The target was a glutaredoxin domain-containing protein from Pseudomonadota.

Target sequence: MKTAVVYRMVKPDHVCPFGLKALDLLERNGYQVEDKHLTNDAETQALKDKLNVKTTPQIFIDGERIGGYDDLQAFFWQRGF

Starting antibody Fv, numbered sequentially along each chain: VH: QVQLQESGPGLVKPSETLSLTCTVSGFSLRNYEQHWVRQAPGKGLEWLGVILSSGYAFYNTPFTSRLTISVDTSKNQFSLKLSSVTAADTAVYYCARERFGALDHWGQGTLVTVSS VL: EIVLTQSPDFQSVTPKEKVTITCRASQSISTRLHWYQQKPDQSPKLLIKHASELESGIPSRFSGSGSGTDFTLTINSLEAEDAATYYCQQSDLVQYTFGQGTKLEIK

Co-folded model of the target and the binder:
Amino acid sequence: MKTAVVYRMVKPDHVCPFGLKALDLLERNGYQVEDKHLTNDAETQALKDKLNVKTTPQIFIDGERIGGYDDLQAFFWQRGF
Amino acid sequence: QVQLQESGPGLVKPSETLSLTCTVSGFSLRNYEQHWVRQAPGKGLEWLGVILSSGYAFYNTPFTSRLTISVDTSKNQFSLKLSSVTAADTAVYYCARERFGALDHWGQGTLVTVSS
Amino acid sequence: EIVLTQSPDFQSVTPKEKVTITCRASQSISTRLHWYQQKPDQSPKLLIKHASELESGIPSRFSGSGSGTDFTLTINSLEAEDAATYYCQQSDLVQYTFGQGTKLEIK
């Protein structure tokens, strides 16, 4: 079973579209996804600061950070998916 | 062998709802994102929206109040409903499959005319 | 919204000539730019994906280049069957957009 971790914004008034696209892309490629919600701006900024990134979602495969949604697409594209 | 085919009424009266179905074969809707694109006579391509394999949809901003895209994976079909149509909605409507941002397969298109 | 502006809107061309069509994005889209050919009364057909990758089955006289905001579709030796309207499309945002189109006609 292939596994991944996705950190994405899920707030009462906003759900990140790229977060949803990342989940969908991973699931249709056979990954079981650990879905980690960032529920407020403080949590979101803490993740960005820790990872030194500007955007969410952030995706990990086998403990290695792939990056955001664009990086996930490139990951699958380069592997002929 | 990947095929998409639009179907539905070619004539719709103003203020009514335009309803189209795209039937697919040669692939599973569960594995791809699906799009609707339209083209008014003599005009360019206009992106309408996308539906994810999960059933979640995103729409082009001007259409968010009138457009619904849905999917029925058991029938290999996804659909478009556009409410409160006017003559400006007269167009050829295409369904298309996406891979990594590119629309790699398109239906043949179906003309929908909005007229009294 | 990302606006894609194509140039020219229309070009009358002679067979065997090199044809260049440009697409400029209103903001950087990396290489998330795709090109389509649409012949009269037909559906669009994917030609180039990700700025420069030729789609399977497309003749090698077609090529694409660019990244960021400036992109080019090139037809290196125009054939009569290449008379069509060409569109660029971006996938950098969830909301896709198309350029306004470039119509090529044979002189």

All structures and outcomes described here were computed from models of the binding interface, not measured.

The first step combined VL R32K and VL E53I. VL R32 had rested against target D70 and formed a salt bridge with it, while VL E53 lay against target W77. The result was a predicted gain, and both edits entered the baseline, the best design so far. VL K32 kept the salt bridge, and VL I53 still met the tryptophan. An aromatic face may suit isoleucine better than a charged glutamate, although neither edit was tested alone.

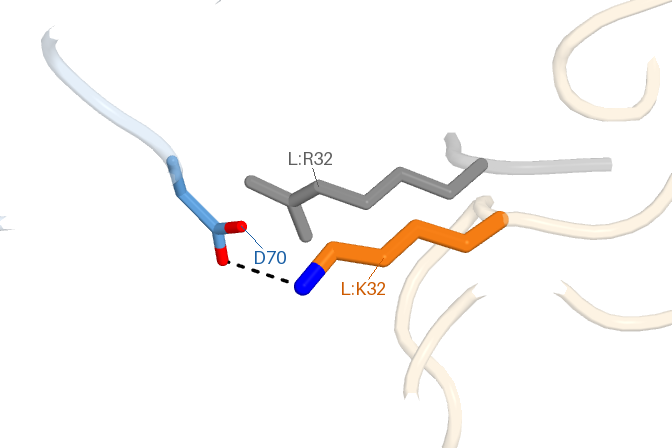
VL R32K beside target D70, with the old side chain in gray, the new one in orange and the target residue in blue. Each close-up shows one of several predicted models, with close polar atoms joined by dashes; the text counts only contacts that most of the models share.

Step two made VH L52V and VH S54Y in CDR-H2. VH L52 had nestled against target L20, K21 and D24, and VH S54 made a backbone hydrogen bond to target D24. Predicted binding was weaker, so the baseline stood. VH Y54 preserved the backbone bond and reached target E27, but VH V52 retained only the D24 contact. Valine was probably too short to cover the leucine's patch of target helix.

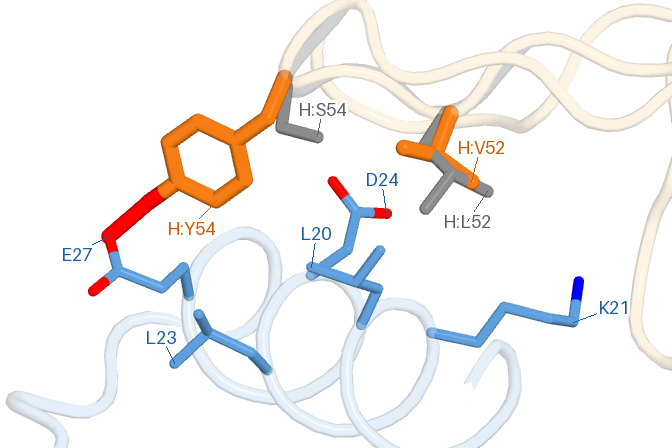
VH L52V and VH S54Y with target L20, K21, L23, D24 and E27.

Step three paired VH R30P with VH E33D in CDR-H1. VH R30 had only grazed target R28, whereas VH E33 formed salt bridges with target K21 and R28, close to the like-charged D24. The predicted effect was strongly negative, and the edits were dropped. The complex could not be modelled with confidence, leaving the new contacts unknown. Aspartate keeps the charge but is one carbon shorter, so it may have failed to reach both partners. Proline could also have distorted the loop.

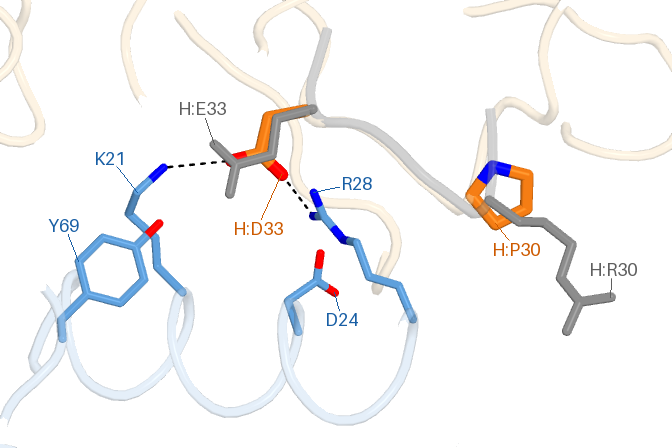
VH E33D and VH R30P with target K21, D24, R28 and Y69.

In step four, VH L52D and VH S53I replaced the leucine lying on target L20, K21 and D24 and a serine that hydrogen-bonded to D24 through both backbone and side chain. This variant was a far poorer predicted binder than the baseline. No reliable binding geometry emerged. Plausibly, the acidic target D24 was left with a repelling neighbour and without its hydroxyl partner.

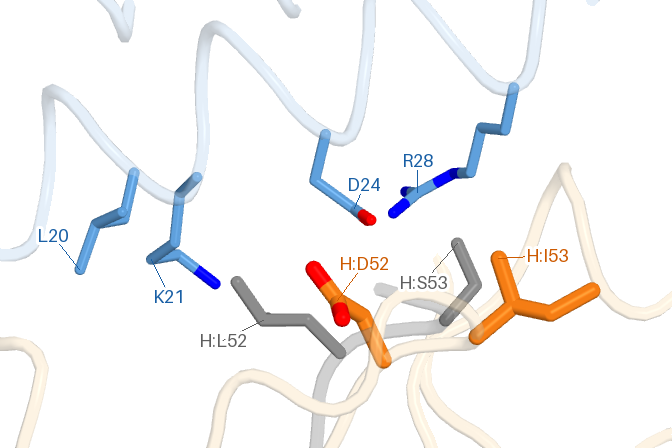
VH L52D and VH S53I laid onto the baseline's pose, with target L20, K21, D24 and R28.

Step five introduced VH S53Y and VL V94S. The serine had hydrogen-bonded to target D24, and the valine, in CDR-L3, sat against target P17 and F18. A predicted loss followed, and neither edit was kept. VH Y53 merely brushed target D24 and R28, while VL S94 held on to P17 but lost F18. Either the missing hydrogen bonds or the reduced nonpolar contact could account for the result.

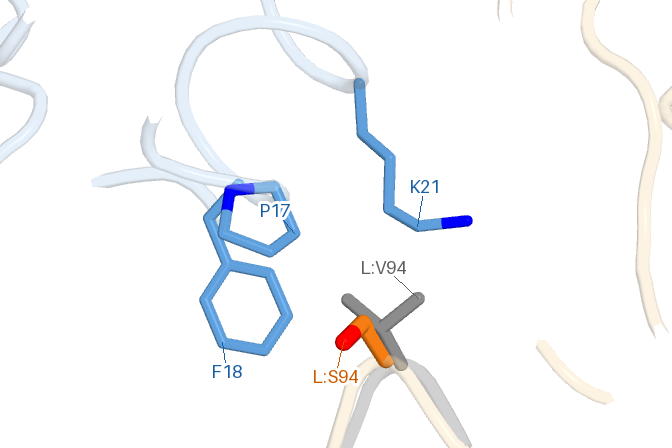
VL V94S with target P17, F18 and K21.

Step six made VH L52E and VH Y56S. Both original side chains had leaned on target L20, with the leucine also meeting K21 and D24. By the model, the variant was much less likely to bind, and it was set aside. Its placement on the target was uncertain. The edits may have stripped nonpolar cover from target L20 while bringing a negative charge near D24.

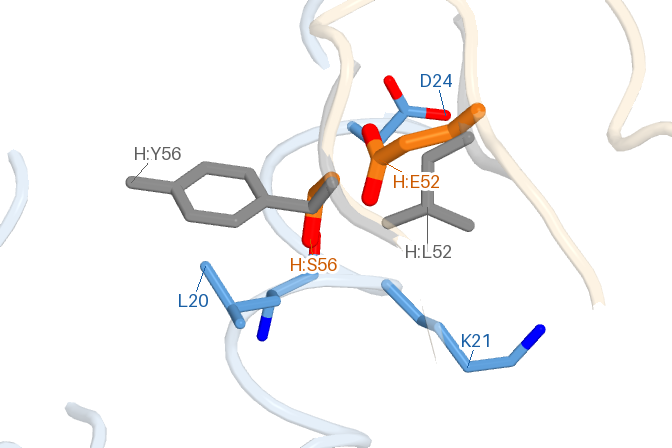
VH L52E and VH Y56S laid onto the baseline's pose, with target L20, K21 and D24.

Step seven joined VH L52F, at the position facing target L20, K21 and D24, to VH G101S, at a CDR-H3 glycine that skimmed target Q73. The predicted loss was large, and the baseline stayed. VH F52 touched target L20 and K21 but not D24, and VH S101 hydrogen-bonded to Q73. Elsewhere, VH N31 and Y32 settled against target R28, and VH Y56 reached target V15. However, the salt bridge from VH E33 to target K21 disappeared, as did the backbone bonds from VH S53 and S54 to target D24. Added bulk seems to have shifted the interface, trading well-placed polar bonds for less useful contacts.

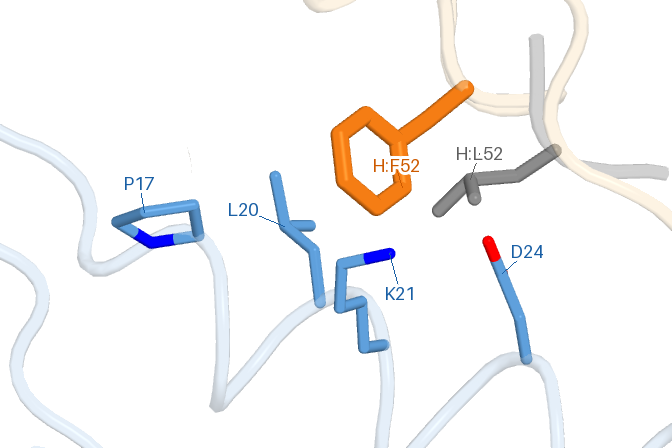
VH L52F with target P17, L20, K21 and D24.

Step eight tried VH L52F with VL I53V, changing the leucine on target L20, K21 and D24 and the isoleucine on target W77. Predicted binding was much weaker, and the pair was discarded. There was no dependable structure from which to read contacts. Since both variants carrying VH F52 fared badly, the ring was the likelier culprit, though it was never tested alone.

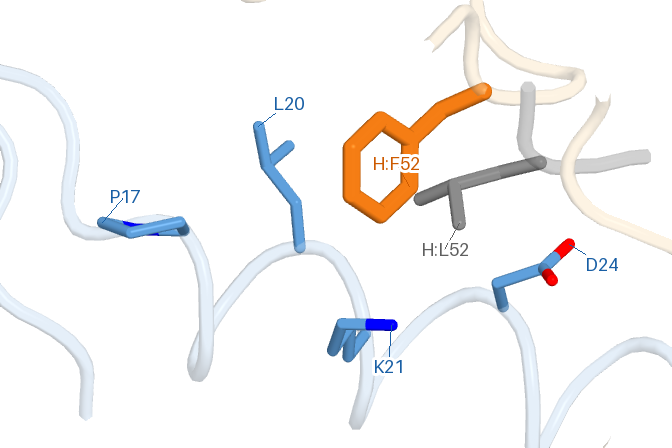
VH L52F in this variant, alongside target P17, L20, K21 and D24.

Step nine brought in VH E33Y and VL V94L. The glutamate had bridged target K21 and R28, and the valine had contacted target P17 and F18. The outcome was a far poorer predicted binder, which was not carried forward. The model could not place it confidently. Tyrosine cannot replace the glutamate's salt bridges, which offers a likely explanation, but crowding by the larger VL L94 may have contributed.

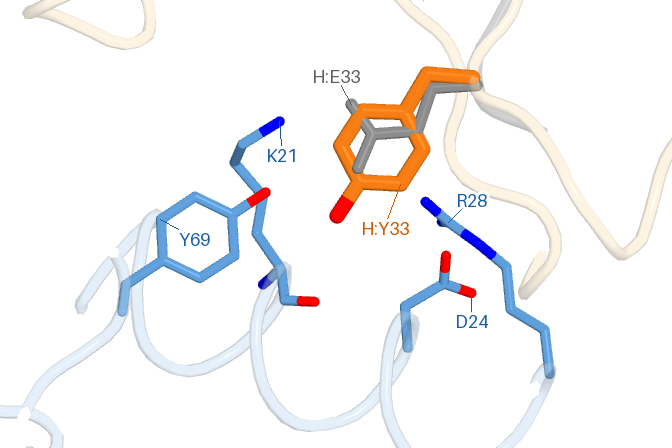
VH E33Y laid onto the baseline's pose, with target K21, D24, R28 and Y69.

Step ten combined VH F100S and VL H50W. VH F100 had lain among target Q73, F76, W77 and F81, and VL H50 had also met W77. The predicted effect was strongly negative, leaving the baseline unchanged. VH S100 made only glancing contact with target Q73 and W77, and VL W50 scarcely reached Q73. Serine probably left the target's aromatic cluster uncovered, and a larger ring on the other chain did not fill in.

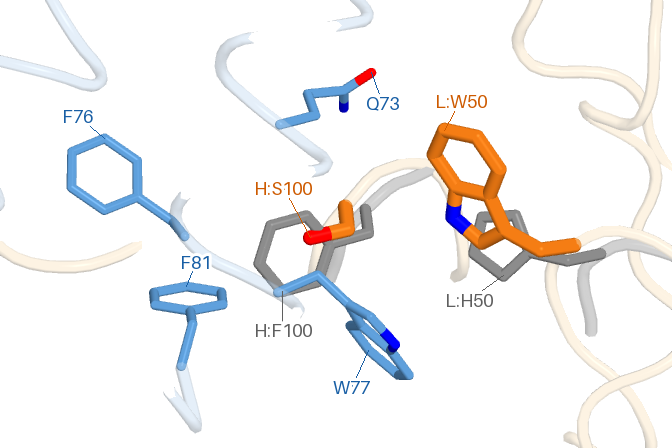
VH F100S and VL H50W with target Q73, F76, W77 and F81.

In step eleven, VH Y56W and VH F58V altered two CDR-H2 aromatics. Both had touched target L20, and VH F58 also covered target P17. The model rated this variant much less likely to bind, so both edits were dropped. Without a trustworthy pose, the cause remained uncertain. Valine may have left a gap over the target helix, or tryptophan may have been too large for its site.

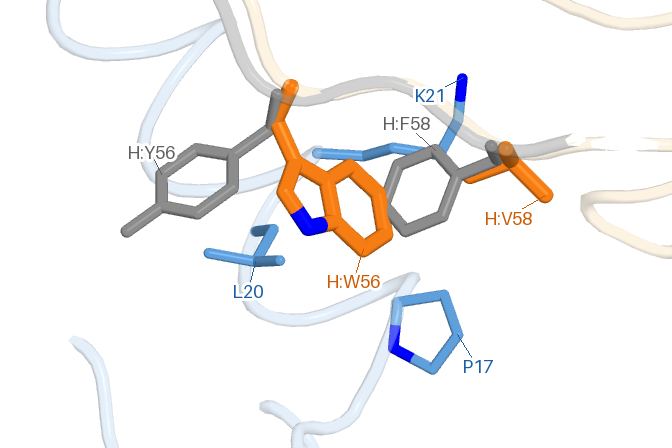
VH Y56W and VH F58V with target P17, L20 and K21.

Step twelve made VH E98Y and VL I53V. VH E98, in CDR-H3, had no consistent contact with the target, while VL I53 rested on target W77. A large predicted loss ruled the pair out. No confident complex was obtained, and the earlier contacts do not readily explain so large an effect. The glutamate might have supported the loop's shape, but VL I53V, also present in step eight, could not be cleared.

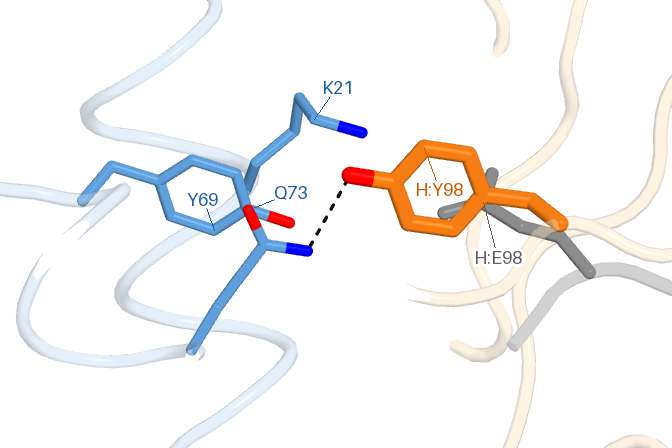
VH E98Y with target K21, Y69 and Q73.

Step thirteen paired VH N31K with VL L93S. VH N31 had made a backbone hydrogen bond to target R28, and VL L93 lightly brushed target F18. Predicted binding was stronger, and this variant became the baseline. Both new residues kept their predecessors' contacts, as is reasonable for a backbone bond and a marginal touch. The differences appeared nearby, where VH E33 now pressed against target R28 and VH F58 against target K21. The edits may have let the existing interface settle more closely, but the credit could not be assigned to either one.

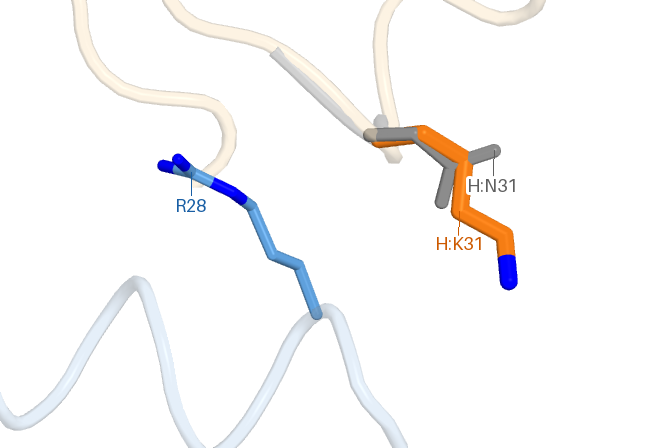
VH N31K beside target R28.

Step fourteen introduced VH S53V and VL K32Q. The serine had bonded to target D24 through backbone and side chain, and the lysine had formed a salt bridge with target D70. Against the new baseline, predicted binding was far weaker, and neither edit was retained. VH V53 kept only the backbone bond, and VL Q32 just grazed target D70 and Q73. VL D92 now lay near the like-charged target D70, and VH E33 lost its close packing with target R28. Removing a hydroxyl and a positive charge probably left both target aspartates less well partnered.

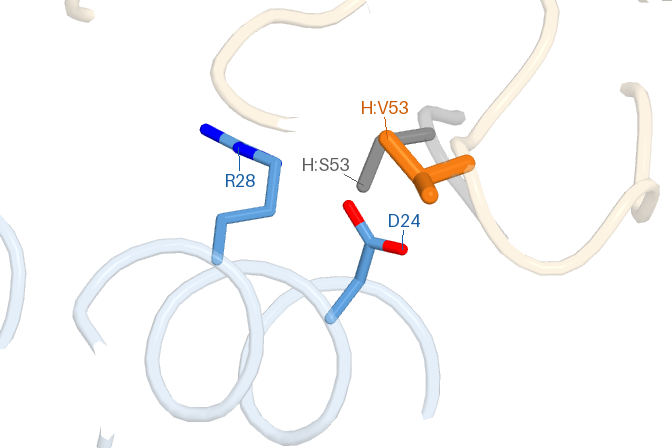
VH S53V with target D24 and R28.

Step fifteen made VH K31Q and VH R99Y. VH K31 had a backbone hydrogen bond to target R28, and VH R99 hydrogen-bonded to the backbone of target F81. The variant was a poorer predicted binder, so the baseline held. Both bonds survived, and VH Y99 added packing against target W77 and F81, although VL D92 came near target D70. These contacts explain the loss only weakly. Giving up two positive charges may have mattered.

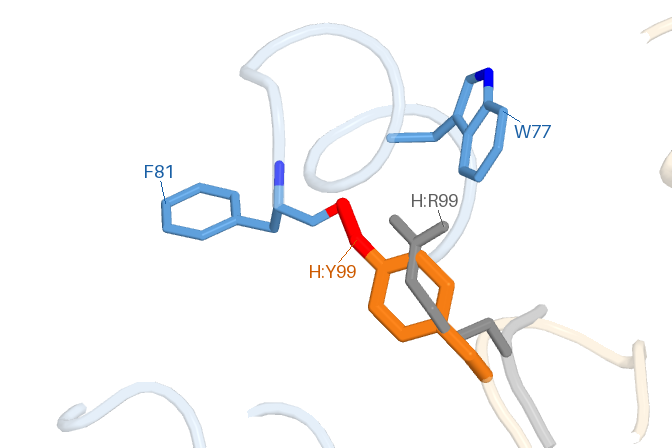
VH R99Y with target W77 and F81.

The best design overall came from step thirteen and carried VH N31K with VL R32K, E53I and L93S. It was a far better predicted binder than the start, and its interface was modelled with confidence.

Final sequence: VH: QVQLQESGPGLVKPSETLSLTCTVSGFSLRKYEQHWVRQAPGKGLEWLGVILSSGYAFYNTPFTSRLTISVDTSKNQFSLKLSSVTAADTAVYYCARERFGALDHWGQGTLVTVSS VL: EIVLTQSPDFQSVTPKEKVTITCRASQSISTKLHWYQQKPDQSPKLLIKHASILESGIPSRFSGSGSGTDFTLTINSLEAEDAATYYCQQSDSVQYTFGQGTKLEIK

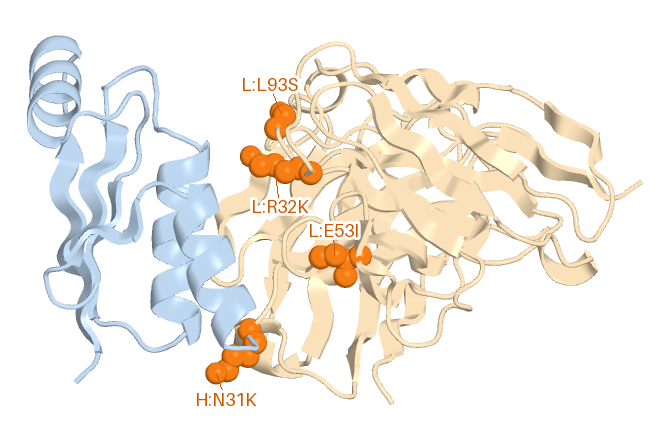
The whole final complex, with the target in pale blue, the binder in pale orange and the side chains that differ from the start as orange spheres.

Taken together, the predictions favored a binder that matched the target's charges and covered the nonpolar patches beside them. Along the target helix from P17 to R28, that meant glutamate at VH 33 to reach K21 and R28, and serine at VH 53 to bond with D24, supported by the backbone bond from VH S54. It also meant leucine at VH 52, aromatics at VH 56 and 58 over target L20, and valine at VL 94 against target P17 and F18. On the other patch, the preferred arrangement put VH F100 among target F76, W77 and F81, VH R99 at the F81 backbone, VL H50 and I53 on W77, and a positive side chain at VL 32 opposite target D70. At the rim, VH K31 and VL S93 were favored as a pair.

Because edits always came in pairs, the warnings about single positions remain inferences. The predictions argued against smaller, bulkier or acidic replacements for VH L52, against shortening or neutralizing VH E33, and against removing the small hydroxyl side chain at VH 53 or the ring at VH 100. They also disfavored gaining extra contacts at the expense of the polar bonds to target K21 and D24.